The target is an ArnR1-like winged helix-turn-helix domain-containing protein from a Candidatus Woesearchaeota archaeon.

Target sequence: MKQRRSREEVIHDMLFAIQQKGGAIKPTHLLYKANLSHDALQRYLEDLIKAGLVAEEKVKGGRKNFVLQESGYHFLEQYKKFKEFSDAFGI

Starting nanobody, numbered sequentially along the chain: QVQLVESGGGLVQAGGSLRLSCAASGINFEFNAMAWYRQDPGKQRALVARINLASSTEYDDSVKGRFTISRDNAKNTVHLQMNSLKPEDTAVYYCNAYDLLTGEDYWGQGTQVTVSS

All structures and binding outcomes here are computational estimates, and none has been measured.

Step 1 puts L101Q/T102V into the nanobody's CDR3. The starting design has no reliable pose, so neither old residue has known contacts. On a quick pass, the pair seems to hurt predicted binding. The variant has no reliable pose either, and the starting design remains the parent sequence.

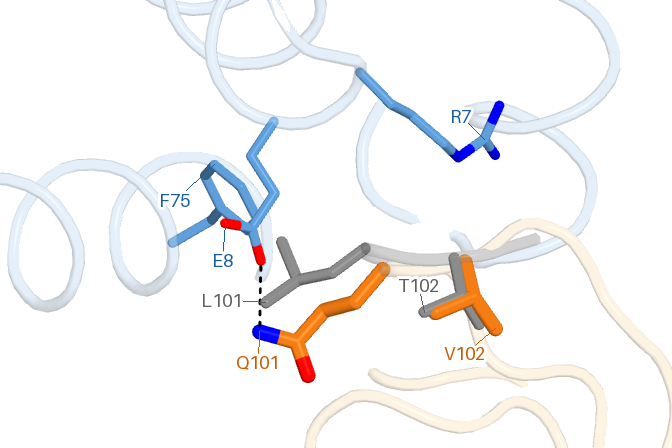
L101Q/T102V with target R7, E8 and F75, showing old side chains in gray, new ones in orange and target residues in blue. Each close-up shows one of several predicted models, with close polar atoms joined by dashes; the text follows the consensus of the predictions, so the two can differ.

Step 2 tries R50P/L53W at two CDR2 positions with no established partners. Predicted affinity falls below the parent's. Proline restricts the backbone and tryptophan adds bulk, but without a dependable pose neither can be blamed.

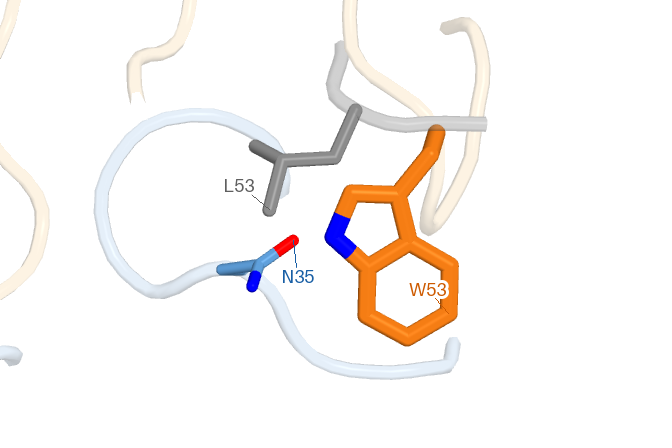
L53W with target N35, the old binder overlaid on the new pose.

Step 3, L53Y/Y98D, adds an aromatic ring to CDR2 and trades one in CDR3 for an acid, again with no old contacts to go on. The computed call is that binding is down. The model still cannot place the nanobody.

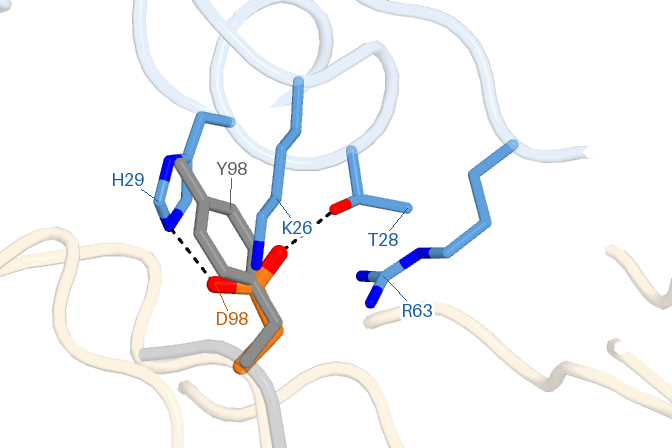
Y98D with target K26, T28, H29 and R63, the old binder overlaid on the new pose.

Step 4 combines Y98D with a CDR1 charge reversal, giving E30R/Y98D. Neither original residue has a defined partner. With these mutations, modelled binding appears diminished, and the pose stays too uncertain to say why.

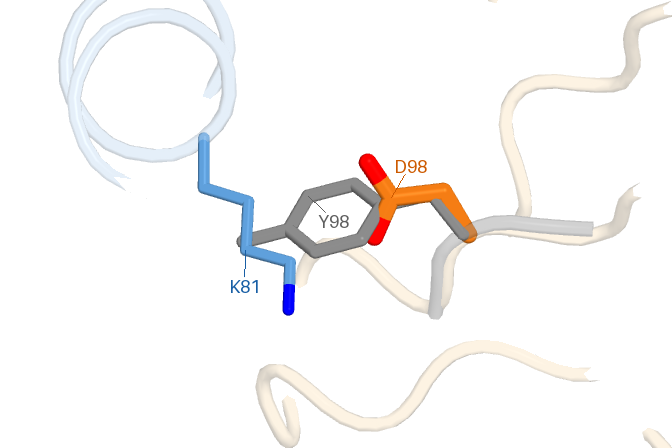
Y98D with target K81, the old binder overlaid on the new pose.

Step 5, R50K/N52I, keeps a positive charge in CDR2 and makes a nearby polar residue hydrophobic, both at sites without known contacts. The pair seems to hurt predicted binding, and no trustworthy interface emerges.

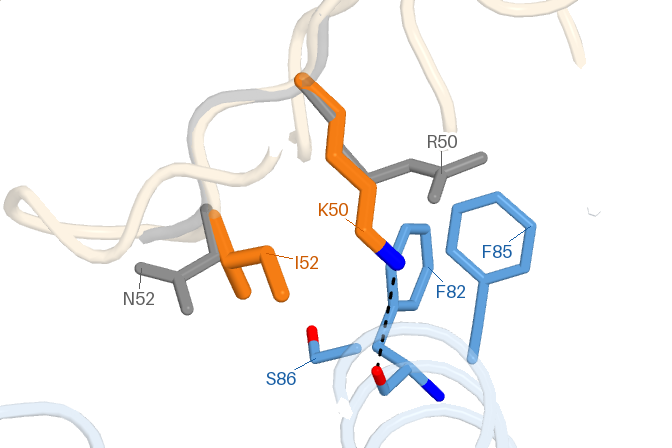
R50K/N52I with target F82, F85 and S86, the old binder overlaid on the new pose.

Step 6, Y98D/L100E, replaces two unplaced CDR3 residues with acids. Expected affinity drops, with the pose still unresolved. Y98D has now appeared in three losing pairs, which suggests an acid is unhelpful there, though it has never been tested alone.

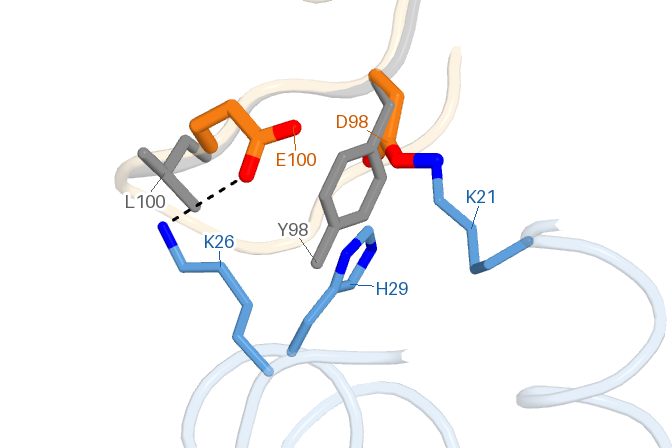
Y98D/L100E with target K21, K26 and H29, the old binder overlaid on the new pose.

Step 7, Y98T/D105G, shrinks two CDR3 side chains whose partners are unknown. The prediction is that binding goes down. There is again no settled pose to explain it.

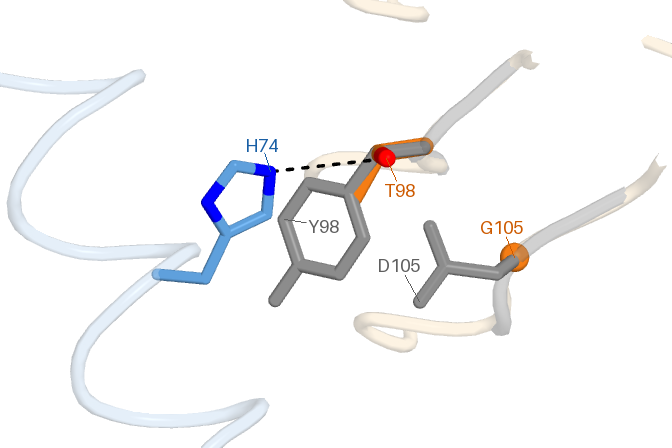
Y98T/D105G with target H74, the old binder overlaid on the new pose.

Step 8, A54Y/L100M, enlarges a CDR2 residue and gives CDR3 a more flexible hydrophobe, neither at a known contact. Modelled binding appears weaker, and the placement remains unreliable.

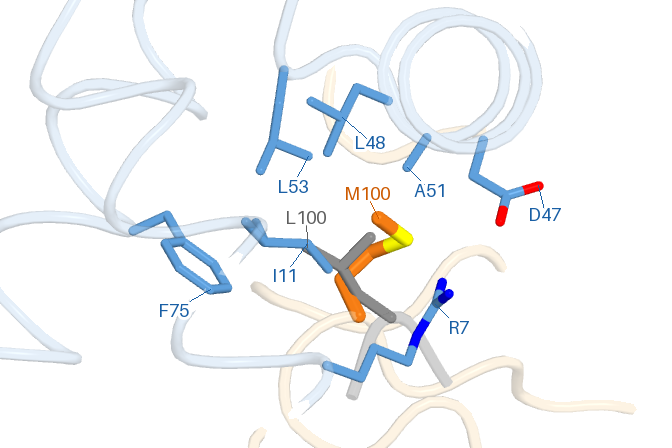
L100M with target R7, I11, D47, L48, A51, L53 and F75.

Step 9, F31V/D105W, removes a ring from CDR1 and adds one to CDR3, where the old residues have no assigned contacts. This seems to hurt predicted binding. The pose is still uncertain, and the starting design stays the parent.

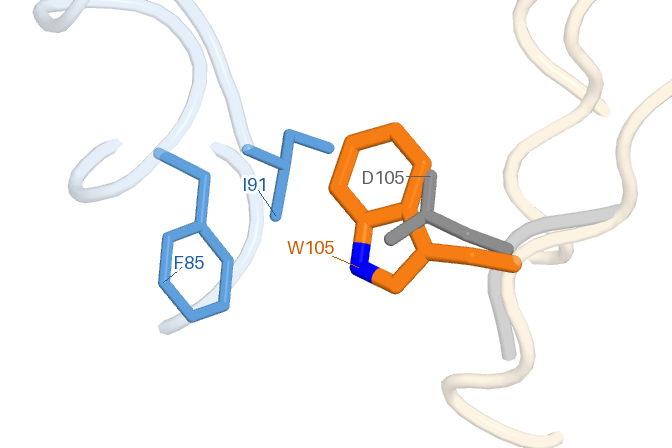
D105W with target F85 and I91, the old binder overlaid on the new pose.

Step 10, Y98K/E104R, puts positive charges at two CDR3 positions with no known partners. Predicted affinity improves greatly, and this becomes the parent sequence. The nanobody now has a credible pose, yet neither K98 nor R104 touches the target consistently, so direct contacts don't explain the gain. A change in the loop's shape or overall charge might, but the two mutations cannot be separated.

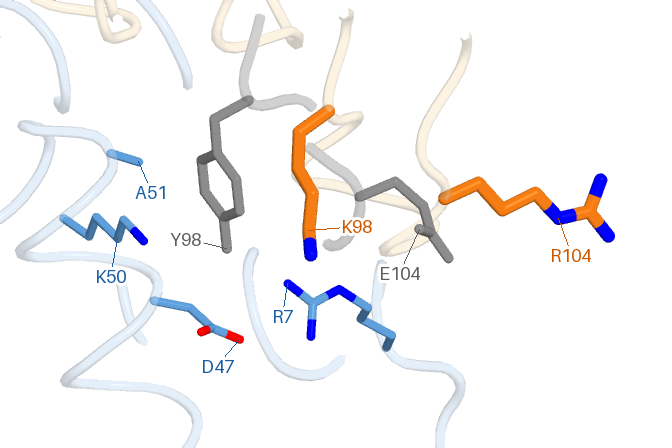
Y98K/E104R with target R7, D47, K50 and A51.

Step 11 is E30Q/K98W. In CDR1, the parent's E30 hydrogen-bonds to target H74 and rests against Q78, while K98 in CDR3 has no steady partner. The computed call is that binding is up, and both mutations are carried forward.

Q30 only grazes target Q78, but W98 now lies against target D47, K50 and A51. Its broad ring can cover both an alanine and the carbon stems of charged side chains. That plausibly outweighs the lost hydrogen bond and some lost packing, of binder L53 on target L53 and F75 and of binder L100 on target L53.

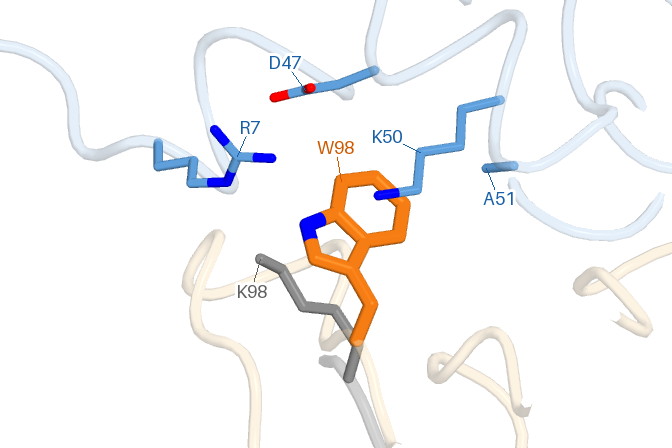
K98W with target R7, D47, K50 and A51.

Step 12 is A54H/L100W. In CDR2, A54 brushes target A51, G52 and S71. In CDR3, L100 nestles among target I11, D47, L48, A51 and F75, and its backbone hydrogen-bonds to target R7. With these mutations, modelled binding appears sharply diminished. The reliable pose is gone and the parent stays. Tryptophan may be too large for the leucine's site, though histidine could also crowd the edge of the interface.

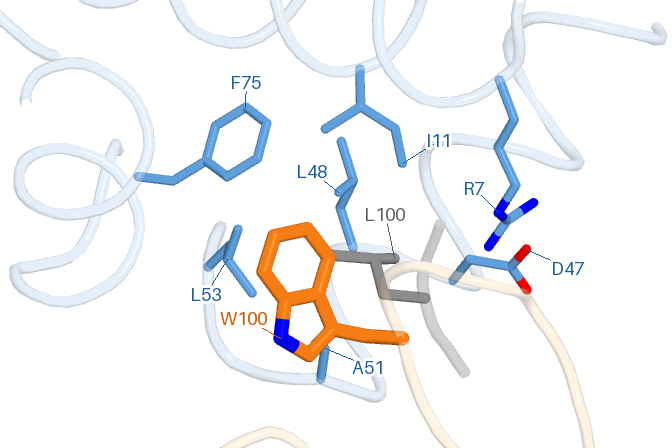
L100W with target R7, I11, D47, L48, A51, L53 and F75.

Step 13, N28F/A33V, changes two CDR1 residues that make no consistent contact. The pair seems to help predicted binding and becomes the new parent. F28 reaches target F82, V33 meets target A51, and binder L53 regains its contact with target L53. Both new side chains cover nonpolar surface, a likely source of the gain, although their shares are unknown.

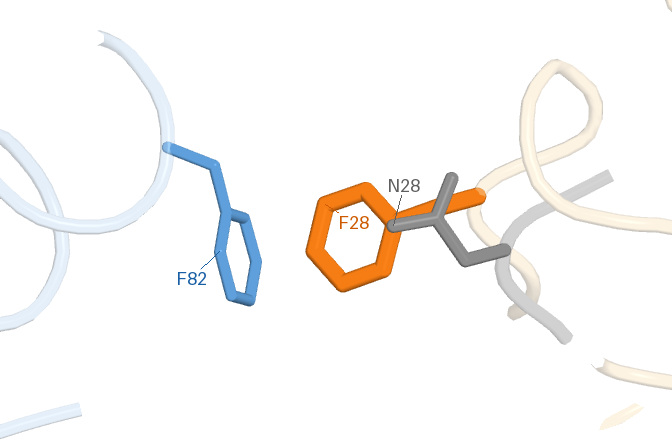
N28F with target F82.

Step 14 is V33F/A54S. The binder's V33 sits against target A51, and its A54 skims target A51, G52 and S71. Expected affinity falls far below the parent's, and the model can no longer place the nanobody. A gap that suits valine may have no room for a phenyl ring, but the serine could contribute too.

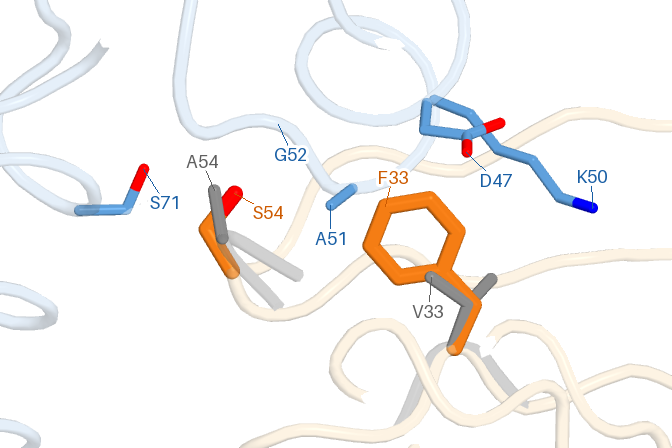
V33F/A54S with target D47, K50, A51, G52 and S71, the variant overlaid on the earlier design's pose.

Step 15 is F31T/N52G. In CDR1, F31 lies across target F75, Q78 and F82, while N52 in CDR2 leans on target A51. The prediction is that binding is down by a wide margin. T31 holds no steady contact, G52 of the binder just grazes target K50 and A51, and the pose shifts, with binder L53 losing its packing on target A51. Trimming both side chains probably removes support from two parts of the interface at once.

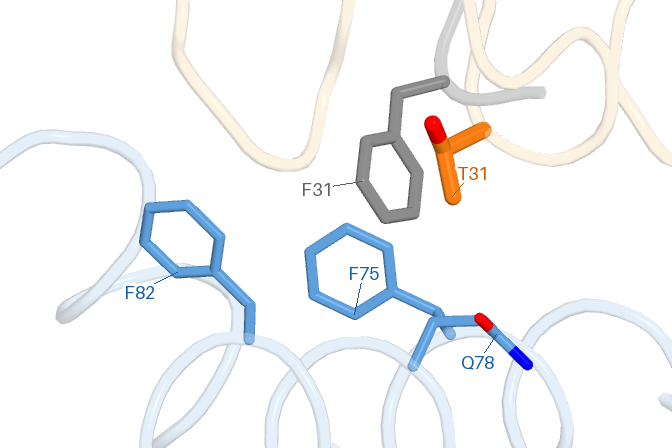
F31T with target F75, Q78 and F82.

Step 16 is N52S/L100V. The parent's N52 touches target A51, and its L100 contacts target I11, D47, L48, A51, L53 and F75 as well as bonding to R7. Modelled binding appears diminished. S52 only brushes target A51 and G52. V100 keeps the backbone hydrogen bond but packs against target F75 alone, so valine looks too short to fill the site.

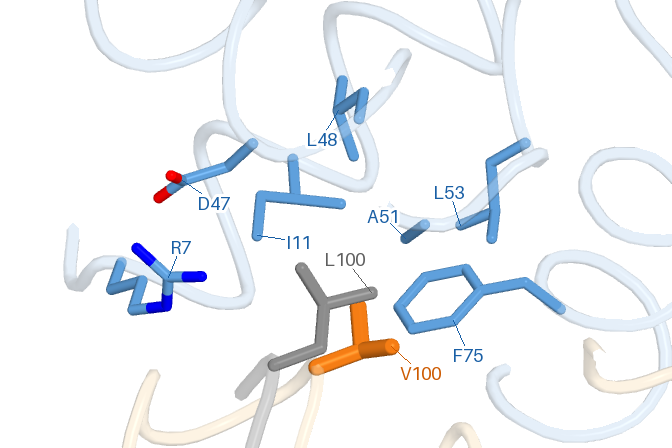
L100V with target R7, I11, D47, L48, A51, L53 and F75.

Step 17 is F31Y/G103R. The binder's F31 spans target F75, Q78 and F82, and G103 in CDR3 has only a glancing contact with target R7. The pair seems about neutral for predicted binding, so the parent is kept.

Y31 retains only target F75. R103 forms a salt bridge with target D47 but also presses against the like-charged R7. Elsewhere, binder V33 gains target K50, while F28 loses target F82 and L100 loses target F75. The gains and losses may simply cancel.

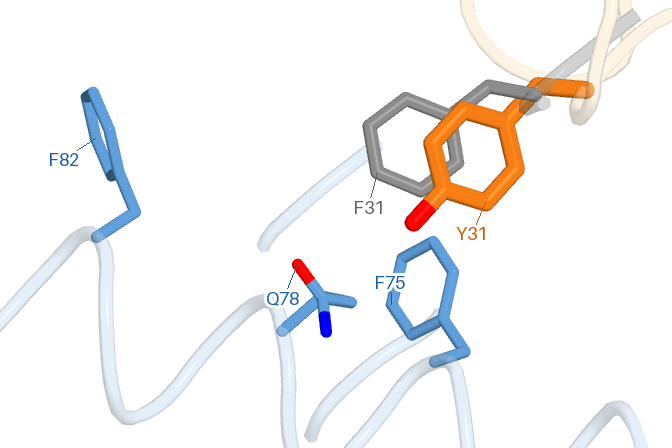
F31Y with target F75, Q78 and F82.

Step 18, N52T/L100F, alters the binder's asparagine on target A51 and the leucine in the site around target I11, L48 and F75. Predicted affinity drops steeply, and the pair is discarded.

The contacts explain little of this. T52 touches target A51 and G52, F100 keeps all the leucine's partners, and the backbone of L101 gains a hydrogen bond to target R7, although F31 loses target Q78. A rigid ring may touch the same residues as leucine while fitting them less well, but the threonine cannot be ruled out.

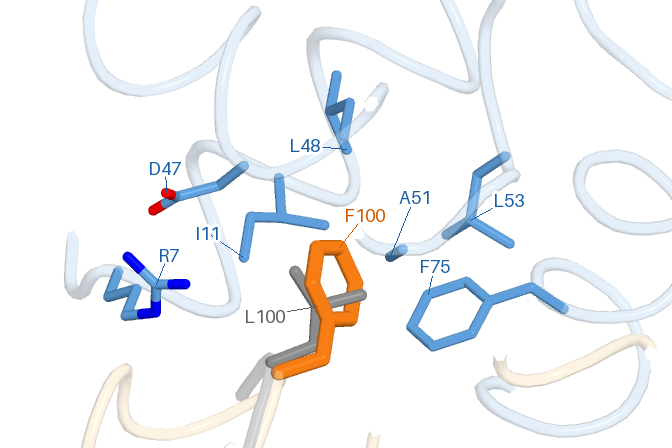
L100F with target R7, I11, D47, L48, A51, L53 and F75.

Step 19 is R50L/L53T, both in CDR2. The binder's R50 sits near the like-charged target K50. Its L53 packs against target A51 and L53 and shares a backbone-to-backbone hydrogen bond with A51. The computed call is that binding is far down, and the parent stands.

L50 has no steady contact. T53 keeps the leucine's partners and adds hydrogen bonds to target S71 and the A51 backbone. Binder F31 picks up target H74, but F28 loses target F82 and L100 loses target F75. Removing a possible repulsion and adding hydrogen bonds is evidently not enough, perhaps because hydrophobic packing matters more here.

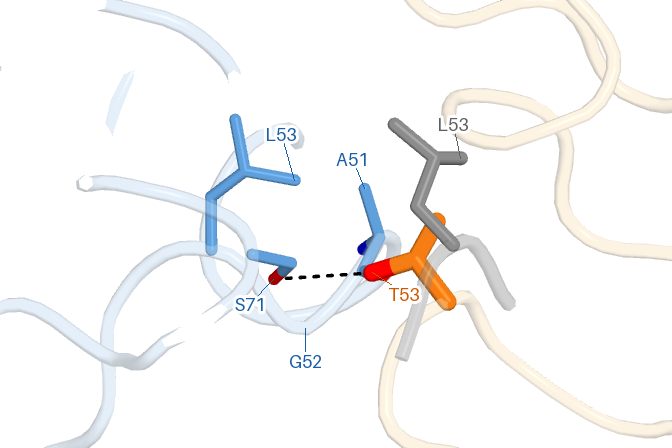
L53T with target A51, G52, L53 and S71.

The best design overall comes from step 13 and carries N28F/E30Q/A33V/Y98W/E104R. It has a confident modelled interface and is predicted to bind far better than the start.

Its sequence is: QVQLVESGGGLVQAGGSLRLSCAASGIFFQFNVMAWYRQDPGKQRALVARINLASSTEYDDSVKGRFTISRDNAKNTVHLQMNSLKPEDTAVYYCNAWDLLTGRDYWGQGTQVTVSS

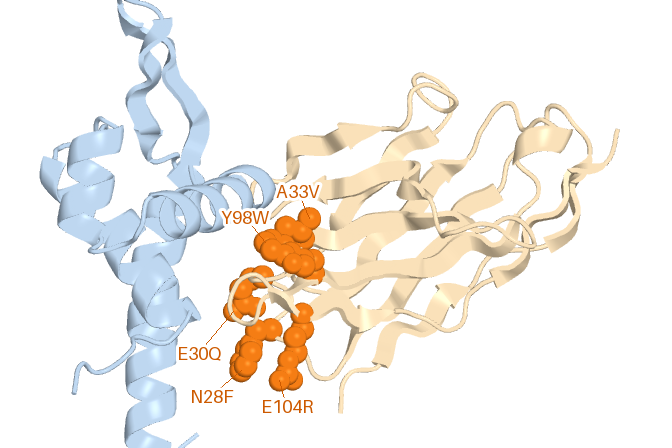
The final complex, with the target in pale blue, the binder in pale orange and side chains that differ from the start as orange spheres.

For this target, the predictions favor well-fitted hydrophobic side chains on a largely helical surface. At the center, binder position 100 does best as leucine, sitting among target I11, D47, L48, A51, L53 and F75 with its backbone bonded to R7. Beside it, binder L101 covers target F75 and W98 covers target D47 and K50. Phenylalanines suit binder positions 28 and 31, which face target F82 and, for 31, F75 and Q78 too. Around target A51, the favored binder residues are modest in size: V33, N52, A54 and L53, the last also supplying a backbone hydrogen bond. R104 is worth keeping because it arrived with the large predicted gain, though its role is unexplained.

The predictions argue against aromatic bulk at binder positions 33 and 100, against shrinking 31, 52 or 100, and against giving up hydrophobic packing for extra polar bonds. Every mutation was tested as part of a pair, so each single-position preference remains an inference.